Design review of a minibinder against a Methanosarcinaceae DUF3168 protein

The target is a DUF3168 domain-containing protein from Methanosarcinaceae.

Target sequence: MTSVHGALRNLLLQDSSVADLISDRIYPLRLPLDCQMPAISIHKISNPIDHVTGFATPRYQFSCWSGTYAQVQQLSDAVIECLNRYKGVADGNPIKQIAYLDSHDAIEDGSGIFHIPIDFKIIHMR

Starting binder sequence: DLSTSDYIREAIRLFPDIVDDLREENPGKSEATIRRWAYRVLRRQLSDGKEYNAEIYKALRALAA

In silico complex, binder last:
């Protein structure tokens, strides 16, 4: 079974506004050492499952990273535009909704790398 | 872009789709049961640490009734 994580990754890579910025630089959890910017890291914050219906409503965080504020804002906007209100079958995963929840600006202490974590809720059938 | 009207619009849009899936996968269950389950799924999806919004939950309950 193809994972929702992999399906979300592929939705981003198929979007030209995202792919033009990051190429294929999407990673689980954290960026590799010396990763080129901009890049995205993805992690699942929670995964509530309705055991009667089989629907799951996970919360995912897509962290956008860049060495410039303008570029990290451009990337975060592209990610939101790509994923928010998505409904479809992604890599065989029936997704009823991807809903944008929240984001905020951050800067990593000591490095000067800009970071925008973006949270989404997803409803899909397991 | 998650205003109150956006949340209500999303609940209205999603509810029949979730009901259709649940009906198809659970033949023999009453419509009341199916609607209660759809309400629970949508409530969980739309309720994620945000302050209670009576208009959203009123709309969901009306759809589930």
């Amino acid at each position: 079974m193809t994972s929702v994580h992999g399906a979300l990754r592929n939705l981003l890579l198929q979007d030209s506004s995202v792919a033009d910025l990051i190429s294929d630089r999407i990673y689980p959890l954290r960026l590799p050492l010396d990763c080129q910017m901009p890049a995205i890291s993805i992690h699942k914050i929670s995964n509530p499952i309705d055991h009667v219906t089989g629907f799951a409503t996970p919360r995912y965080q897509f962290s956008c990273w860049s060495g410039t504020y303008a570029q990290v804002q451009q990337l975060s906007d592209a990610v939101i535009e790509c994923l928010n209100r998505y409904k479809g079958v992604a890599d065989g995963n029936p997704i009823k909704q991807i809903a944008y929840l929240d984001s905020h600006d951050a800067i990593e202490d000591g490095s000067g790398i800009f970071h925008i974590p973006i949270d989404f809720k997803i409803i899909h059938m397991r | 872009d998650l205003s109150t009207s956006d949340y209500i619009r999303e609940a209205i849009r999603l509810f029949p789709d979730i009901v259709d899936d649940l009906r198809e996968e659970n033949p023999g269950k009453s419509e009341a049961t199916i609607r209660r389950w759809a309400y629970r799924v949508l409530r969980r999806q739309l309720s994620d640490g945000k302050e209670y919004n009576a208009e959203i939950y009123k709309a969901l309950r009306a759809l589930a009734a």

The structures are model-generated, and all binding effects are predicted from their interfaces rather than measured.

Round 1 changes binder Asp6 to Gln in the first helix and Val41 to His in the second. Predicted binding is much weaker, and the starting sequence remains the working design. Asp6 forms a salt bridge with target Arg85, while Val41 rests against target Thr53 and Phe55. The variant cannot be placed reliably on the target. Either the lost charge or a larger, polar ring beside Phe55 could be responsible.

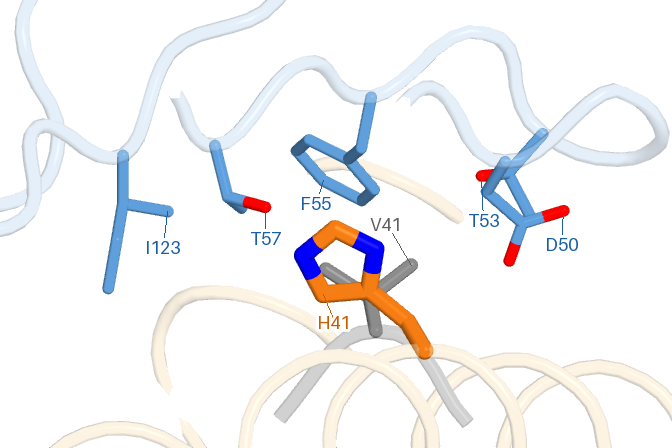
Binder Val41 to His near target Thr53, Phe55 and Ile123, with the old side chain in gray, the new one in orange and target residues in blue. In every panel, a dashed line is a polar contact in that particular model; the text follows the consensus of the predictions, so the two can differ.

Round 2 changes binder Gln45 to Arg in the second helix and Asp48 to Glu in the following loop. The variant ranks far lower. Gln45 hydrogen bonds to target Gln97 and the backbone of target Lys121, and Asp48 pairs with target Arg59. No dependable complex emerges. Arginine may be unwelcome beside these positive target residues, and the longer glutamate may disturb the salt bridge.

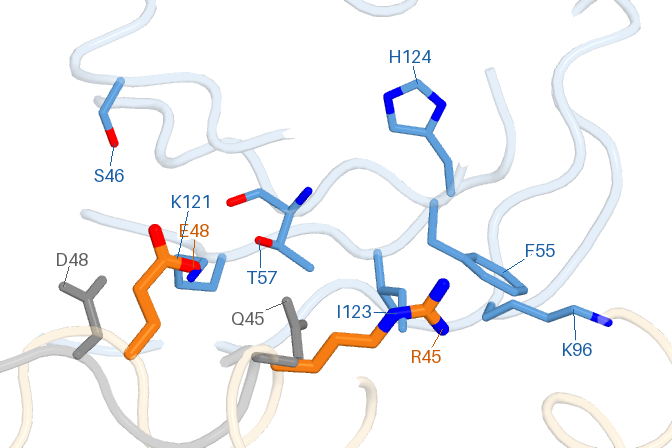
Binder Gln45 to Arg and Asp48 to Glu, laid onto the earlier pose, with target Thr57, Lys121 and Ile123.

Round 3 makes three replacements in the binder's second helix: Arg40 to Val, Arg44 to Lys and Gln45 to Gly. Predicted affinity decreases. Both arginines form salt bridges with target Asp50, and Gln45 lies against target Lys121 and Ile123. The new placement is uncertain, but valine cannot make a salt bridge, and glycine gives up a side chain while tending to loosen a helix.

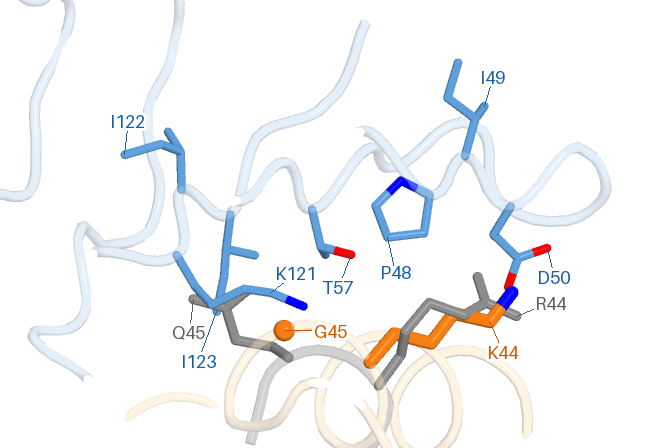
Binder Arg44 to Lys and Gln45 to Gly near target Asp50, Lys121 and Ile123.

In round 4, binder Arg13 to Leu, Asp21 to Asn and Asp48 to Leu come together, and the result is predicted to bind much worse. Arg13 has no consistent partner, whereas Asp21 pairs with target Lys96 and Asp48 with target Arg59. Neutralizing two acids that face positive residues is a plausible cause, although there is no trustworthy new complex to check it against.

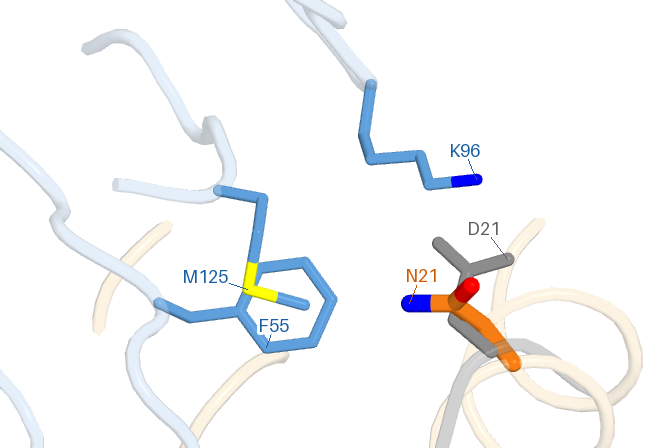
Binder Asp21 to Asn, laid onto the earlier pose, beside target Phe55, Lys96 and Met125.

Round 5 changes binder Glu25 to Arg in the first helix, with Val41 to Ile and Arg44 to Glu in the second. Predicted binding is stronger, and all three enter the working design. Glu25 has no regular contact, but Arg25 reaches target Met125. Ile41 keeps target Thr53 and Phe55 and adds Asp50. Glu44 gives up the salt bridge to target Asp50 and leans on target Pro48, keeping its backbone hydrogen bond to target Lys121. Binder Gln45 also gains target Ile122. Broader packing may outweigh the lost charge pair, though no single replacement can take the credit.

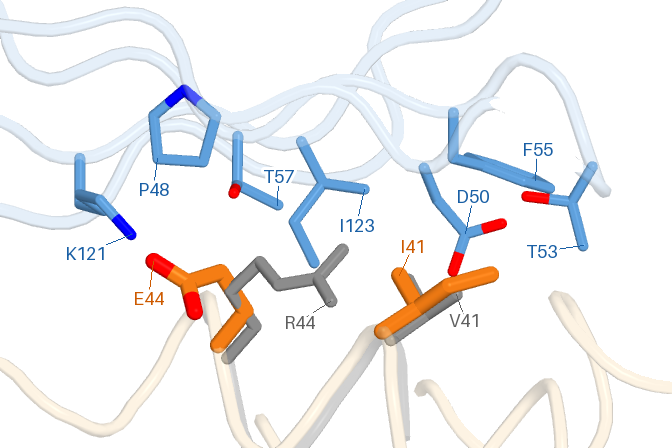
Binder Val41 to Ile and Arg44 to Glu among target Pro48, Asp50, Phe55 and Lys121.

Round 6 changes binder Leu2 to Tyr in the N-terminal loop. Predicted affinity is essentially unchanged, so Leu2 stays. Leucine sits against target Tyr100, while tyrosine only grazes target Asn84, Arg85 and Tyr100. Elsewhere, binder Asp21 gains contact with target Met125. The larger ring appears to find no snug site.

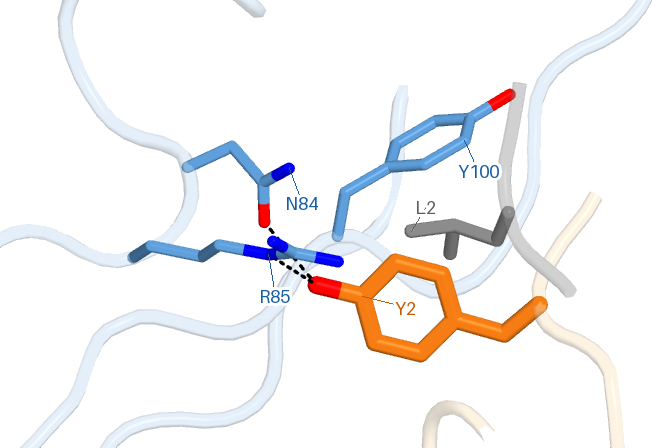
Binder Leu2 to Tyr near target Asn84, Arg85 and Tyr100, with the old binder laid onto the new pose.

Round 7 pairs Ala11 to Val with Asp21 to Ile in the binder's first helix, and the variant ranks lower. Val11 brushes target Gln97, where alanine has no lasting contact. Ile21 trades the salt bridge with target Lys96 for packing against target Phe55 and Met125. Binder Asp48 gains a backbone hydrogen bond to target Arg59, while binder Gln45 loses target Ile122. The added nonpolar contact may be worth less than the charge pair it displaces.

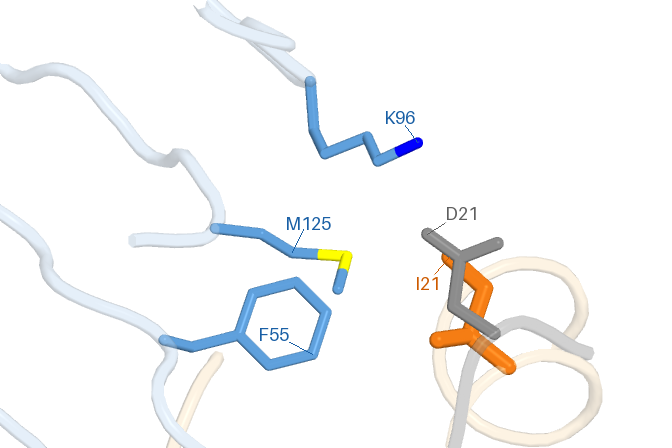
Binder Asp21 to Ile with target Phe55, Lys96 and Met125.

Round 8 changes binder Leu2 to Thr and Asp21 to Gly. Predicted affinity decreases sharply. The replacements remove the leucine that meets target Tyr100 and the acid that pairs with target Lys96, and the variant has no well-defined binding position. Glycine may also destabilize the first helix.

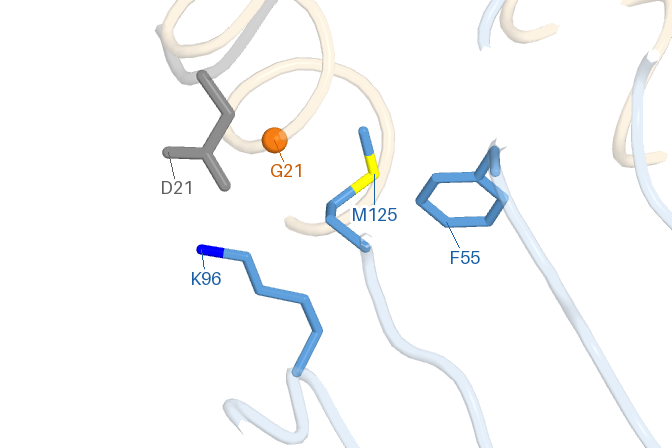
Binder Asp21 to Gly beside target Phe55, Lys96 and Met125.

Round 9 combines binder Leu14 to Asn, Asp21 to Val and Arg40 to Asn. This design is predicted to bind far worse. Leu14 lies against target Lys96 and Gln97, and the other two positions form salt bridges with target Lys96 and Asp50. The new contacts cannot be assigned, but losing a hydrophobic side chain and two charge pairs probably loosens the hold of both helices.

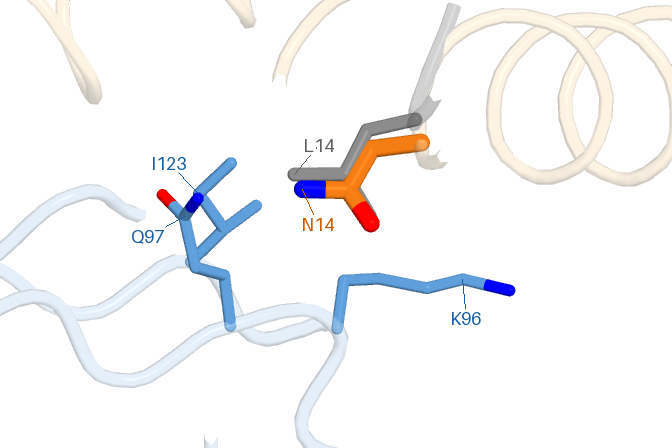
Binder Leu14 to Asn, laid onto the earlier pose, near target Lys96, Gln97 and Ile123.

With binder Asp6 to Leu, Asp17 to Tyr and Leu42 to Val, round 10 ranks far below the working design. The two aspartates pair with target Arg85 and Lys87, respectively, while Leu42 only skims target Ile123. The variant's placement is unreliable. It may suffer from losing both acids along a positive target loop, or from valine's poorer fit in a helix.

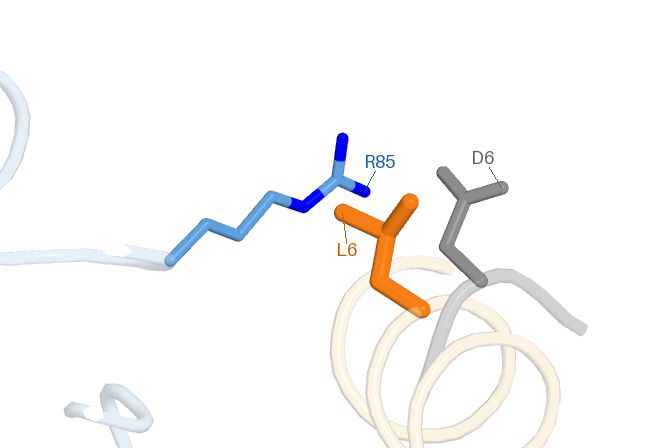
Binder Asp6 to Leu, laid onto the earlier pose, beside target Arg85.

Round 11 changes binder Asp17 to Gln and Trp37 to Leu, and predicted binding is much weaker. Glutamine lacks the charge that pairs Asp17 with target Lys87, and leucine offers less surface than the tryptophan covering target Val52 and Thr53. Either loss could matter, and no convincing complex is available to separate them.

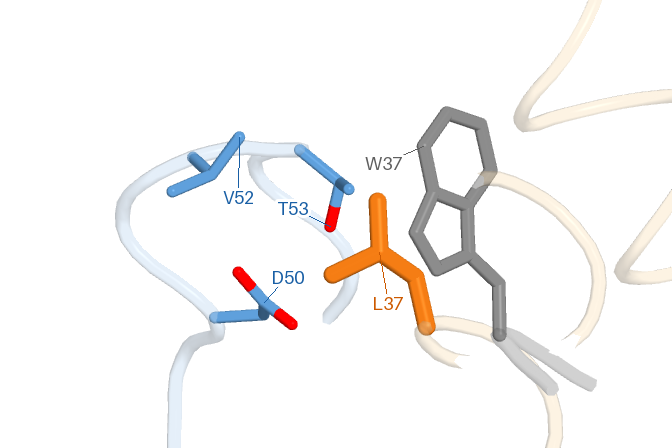
Binder Trp37 to Leu near target Asp50, Val52 and Thr53.

Round 12 makes one replacement in the binder's second helix, Trp37 to Arg. Predicted affinity decreases greatly. A flexible, charged side chain replaces the flat ring over target Val52 and Thr53, and the binder no longer settles into a clear position. At this stage the working design appears to depend on that ring.

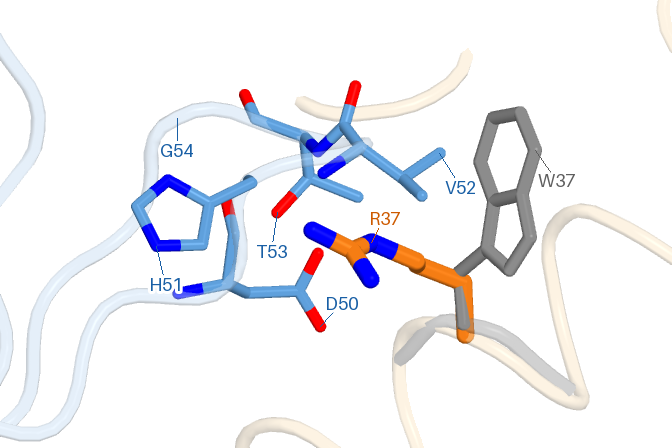
Binder Trp37 to Arg, laid onto the earlier pose, along target residues Asp50 through Gly54.

Round 13 brings binder Leu2 to Glu, Leu22 to Lys and Ile41 to Leu. The variant is predicted to bind worse. In the working design, Leu2 meets target Tyr100, and Leu22 and Ile41 share target Thr53 and Phe55. The variant docks differently, with none of the three new residues in sustained contact. A charge or a change of branching beside Phe55 may disrupt this hydrophobic cluster.

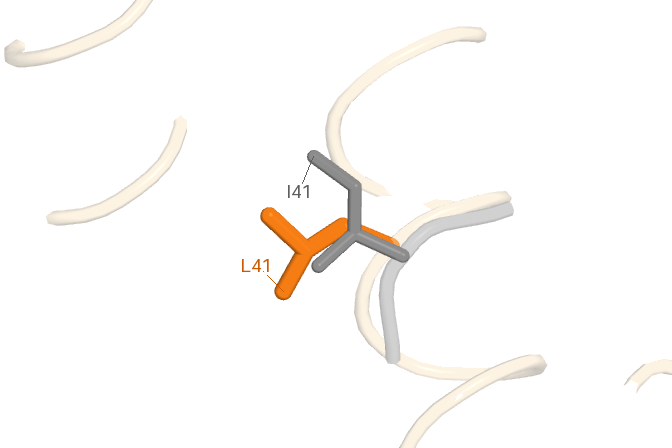
Binder Ile41 to Leu, with the old binder laid onto the new pose and no target residue close enough to draw.

Round 14 changes binder Pro16 to Glu in the first helix and returns Ile41 to Val. The pair ranks higher and is carried forward. Neither residue at position 16 engages the target consistently. Val41 retains target Asp50, Thr53 and Phe55 and adds Ile123. Binder Leu2, Ile18 and Asp48 gain contact with target Arg85, Ile123 and Leu101, respectively, while binder Asp6 loses its salt bridge. Removing proline may steady the helix, and valine may allow a closer fit, but these effects are not separated.

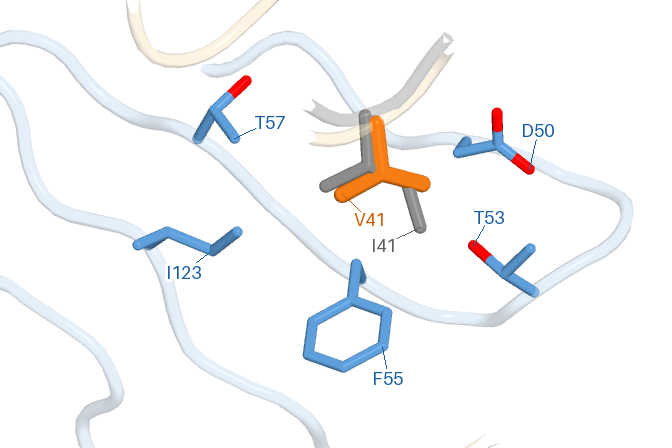
Binder Ile41 to Val among target Asp50, Thr53, Phe55 and Ile123.

Round 15 changes only binder Gln45 to Tyr. Predicted affinity increases, and Tyr45 joins the working design. Like glutamine, tyrosine lies along target Lys121, Ile122 and Ile123 and hydrogen bonds to target Gln97. It adds packing against target Thr57 and Gln97, and a hydrogen bond from its backbone to Lys121 takes the place of glutamine's bonds to the target backbone. Binder Glu10 and Ser47 gain hydrogen bonds to target Gln97 and Lys121, and binder Asp48 gains contact with target Arg59. The ring probably suits these strands because it covers more surface while still offering a polar group.

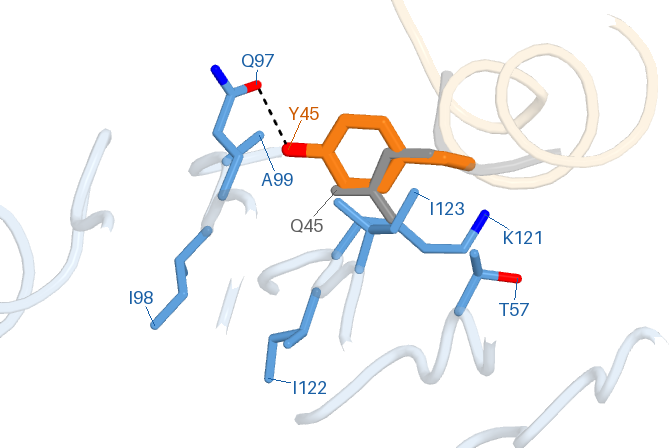
Binder Gln45 to Tyr with target Thr57, Gln97, Lys121, Ile122 and Ile123.

Round 16 changes binder Leu2 to Met and, in the second helix, Leu46 to Tyr. The result is predicted to bind better, and both replacements are kept. Met2 rests against target Arg85 as leucine does, and Tyr46 makes light contact with target Gln97 where Leu46 has no regular partner. Binder Lys50 gains target Leu101, while the Ser47 hydrogen bond and the contact between Asp48 and target Arg59 disappear. These mixed changes do not clearly explain the gain.

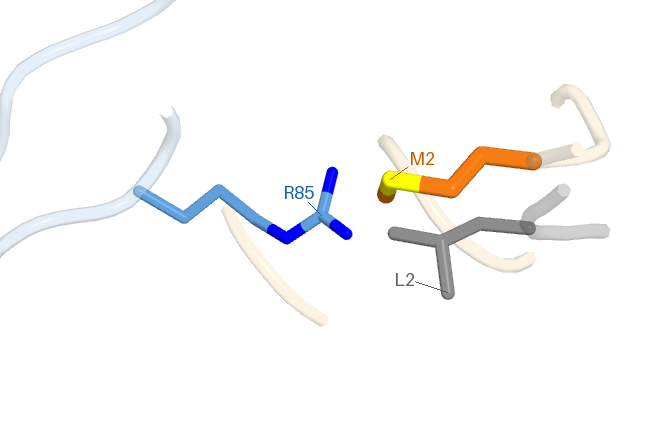
Binder Leu2 to Met beside target Arg85.

Round 17 combines binder Trp37 to Arg with Val41 to Ile. Predicted binding is about the same, and neither is adopted. Arg37 keeps tryptophan's contacts with target Val52 and Thr53, and Ile41 keeps those of valine, although binder Glu44 and Tyr45 lose their backbone hydrogen bonds to target Lys121. Arg37 and Ile41 are also both present in round 12, which ranks far below its own working design. The replacements adopted since then may support the interface well enough to tolerate losing the ring.

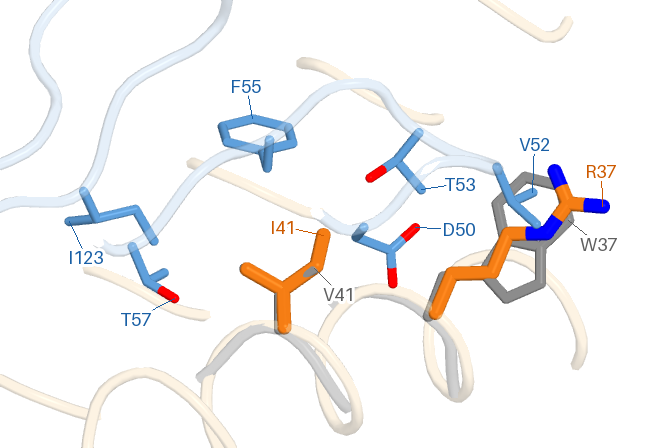
Binder Val41 to Ile and Trp37 to Arg near target Asp50, Val52, Thr53 and Phe55.

In round 18, the replacements are binder Glu10 to Gln and Asp48 to Ser. Predicted binding is weaker. Glu10 forms a salt bridge with target Arg85 and lies against target Gln97, whereas glutamine makes only glancing contact with either. Ser48 preserves the contact with target Leu101. The lost salt bridge is the more visible explanation, though removing the charge at position 48 may contribute.

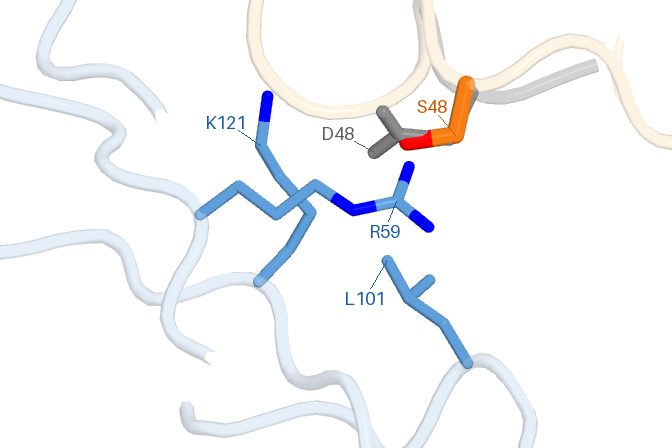
Binder Asp48 to Ser with target Arg59, Leu101 and Lys121.

Round 19 changes binder Leu22 to Glu in the first helix and Ser47 to Tyr in the loop after the second. The variant ranks far lower. Glu22 still meets target Thr53 but loses Phe55, and binder Tyr45 loses its packing against target Gln97. Position 47 only grazes target Lys121 with either side chain. As in round 13, a charge at position 22 seems poorly suited to the aromatic patch, although neither round isolates it.

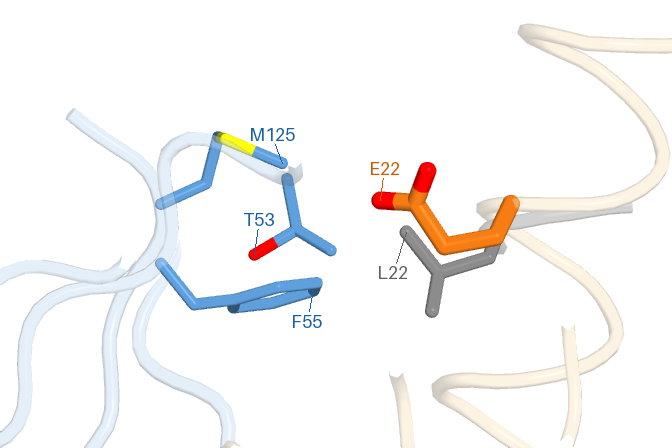
Binder Leu22 to Glu near target Thr53, Phe55 and Met125.

The best design overall is the working design from round 16. It carries Leu2 to Met, Pro16 to Glu, Glu25 to Arg, Arg44 to Glu, Gln45 to Tyr and Leu46 to Tyr. It is predicted to bind far better than the start, and its interface is modelled with confidence.

Final binder sequence: DMSTSDYIREAIRLFEDIVDDLRERNPGKSEATIRRWAYRVLREYYSDGKEYNAEIYKALRALAA

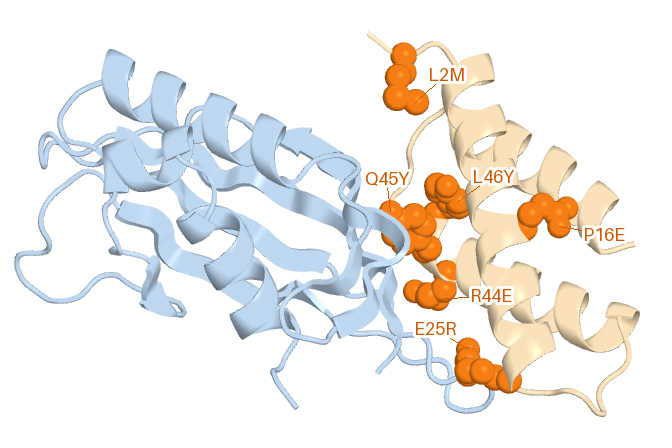
The whole final complex, with the target in pale blue, the binder in pale orange and side chains that differ from the start as orange spheres.

The predictions favor a hydrophobic center around target Thr53, Phe55 and Ile123, supplied by binder Leu14, Ile18, Leu22 and Val41. Position 41 accommodates valine or isoleucine, while variants containing histidine or leucine rank lower. Beside this center they favor tyrosine at binder position 45, spanning the target strands and hydrogen bonding to target Gln97. This is the only gain traced to a single replacement. Binder Trp37 is the safer cover for target Val52 and Thr53, since arginine is tolerated only in the later design.

Around the center, the predictions favor complementary charges: binder Glu10, Asp17 and Asp21 facing target Arg85, Lys87 and Lys96, and binder Arg40 facing target Asp50. At the edges, binder Arg25 meets target Met125, and binder Asp48 and Lys50 meet target Leu101. Some salt bridges appear dispensable, as those first made by binder positions 6, 44 and 48 are absent from the best design. The changes to avoid are neutralizing the acids at binder positions 10, 17 and 21, placing a charge at 22 or a polar residue at 14, and putting glycine in the contacting helices. These cautions come from combined replacements, so each is an inference about its position.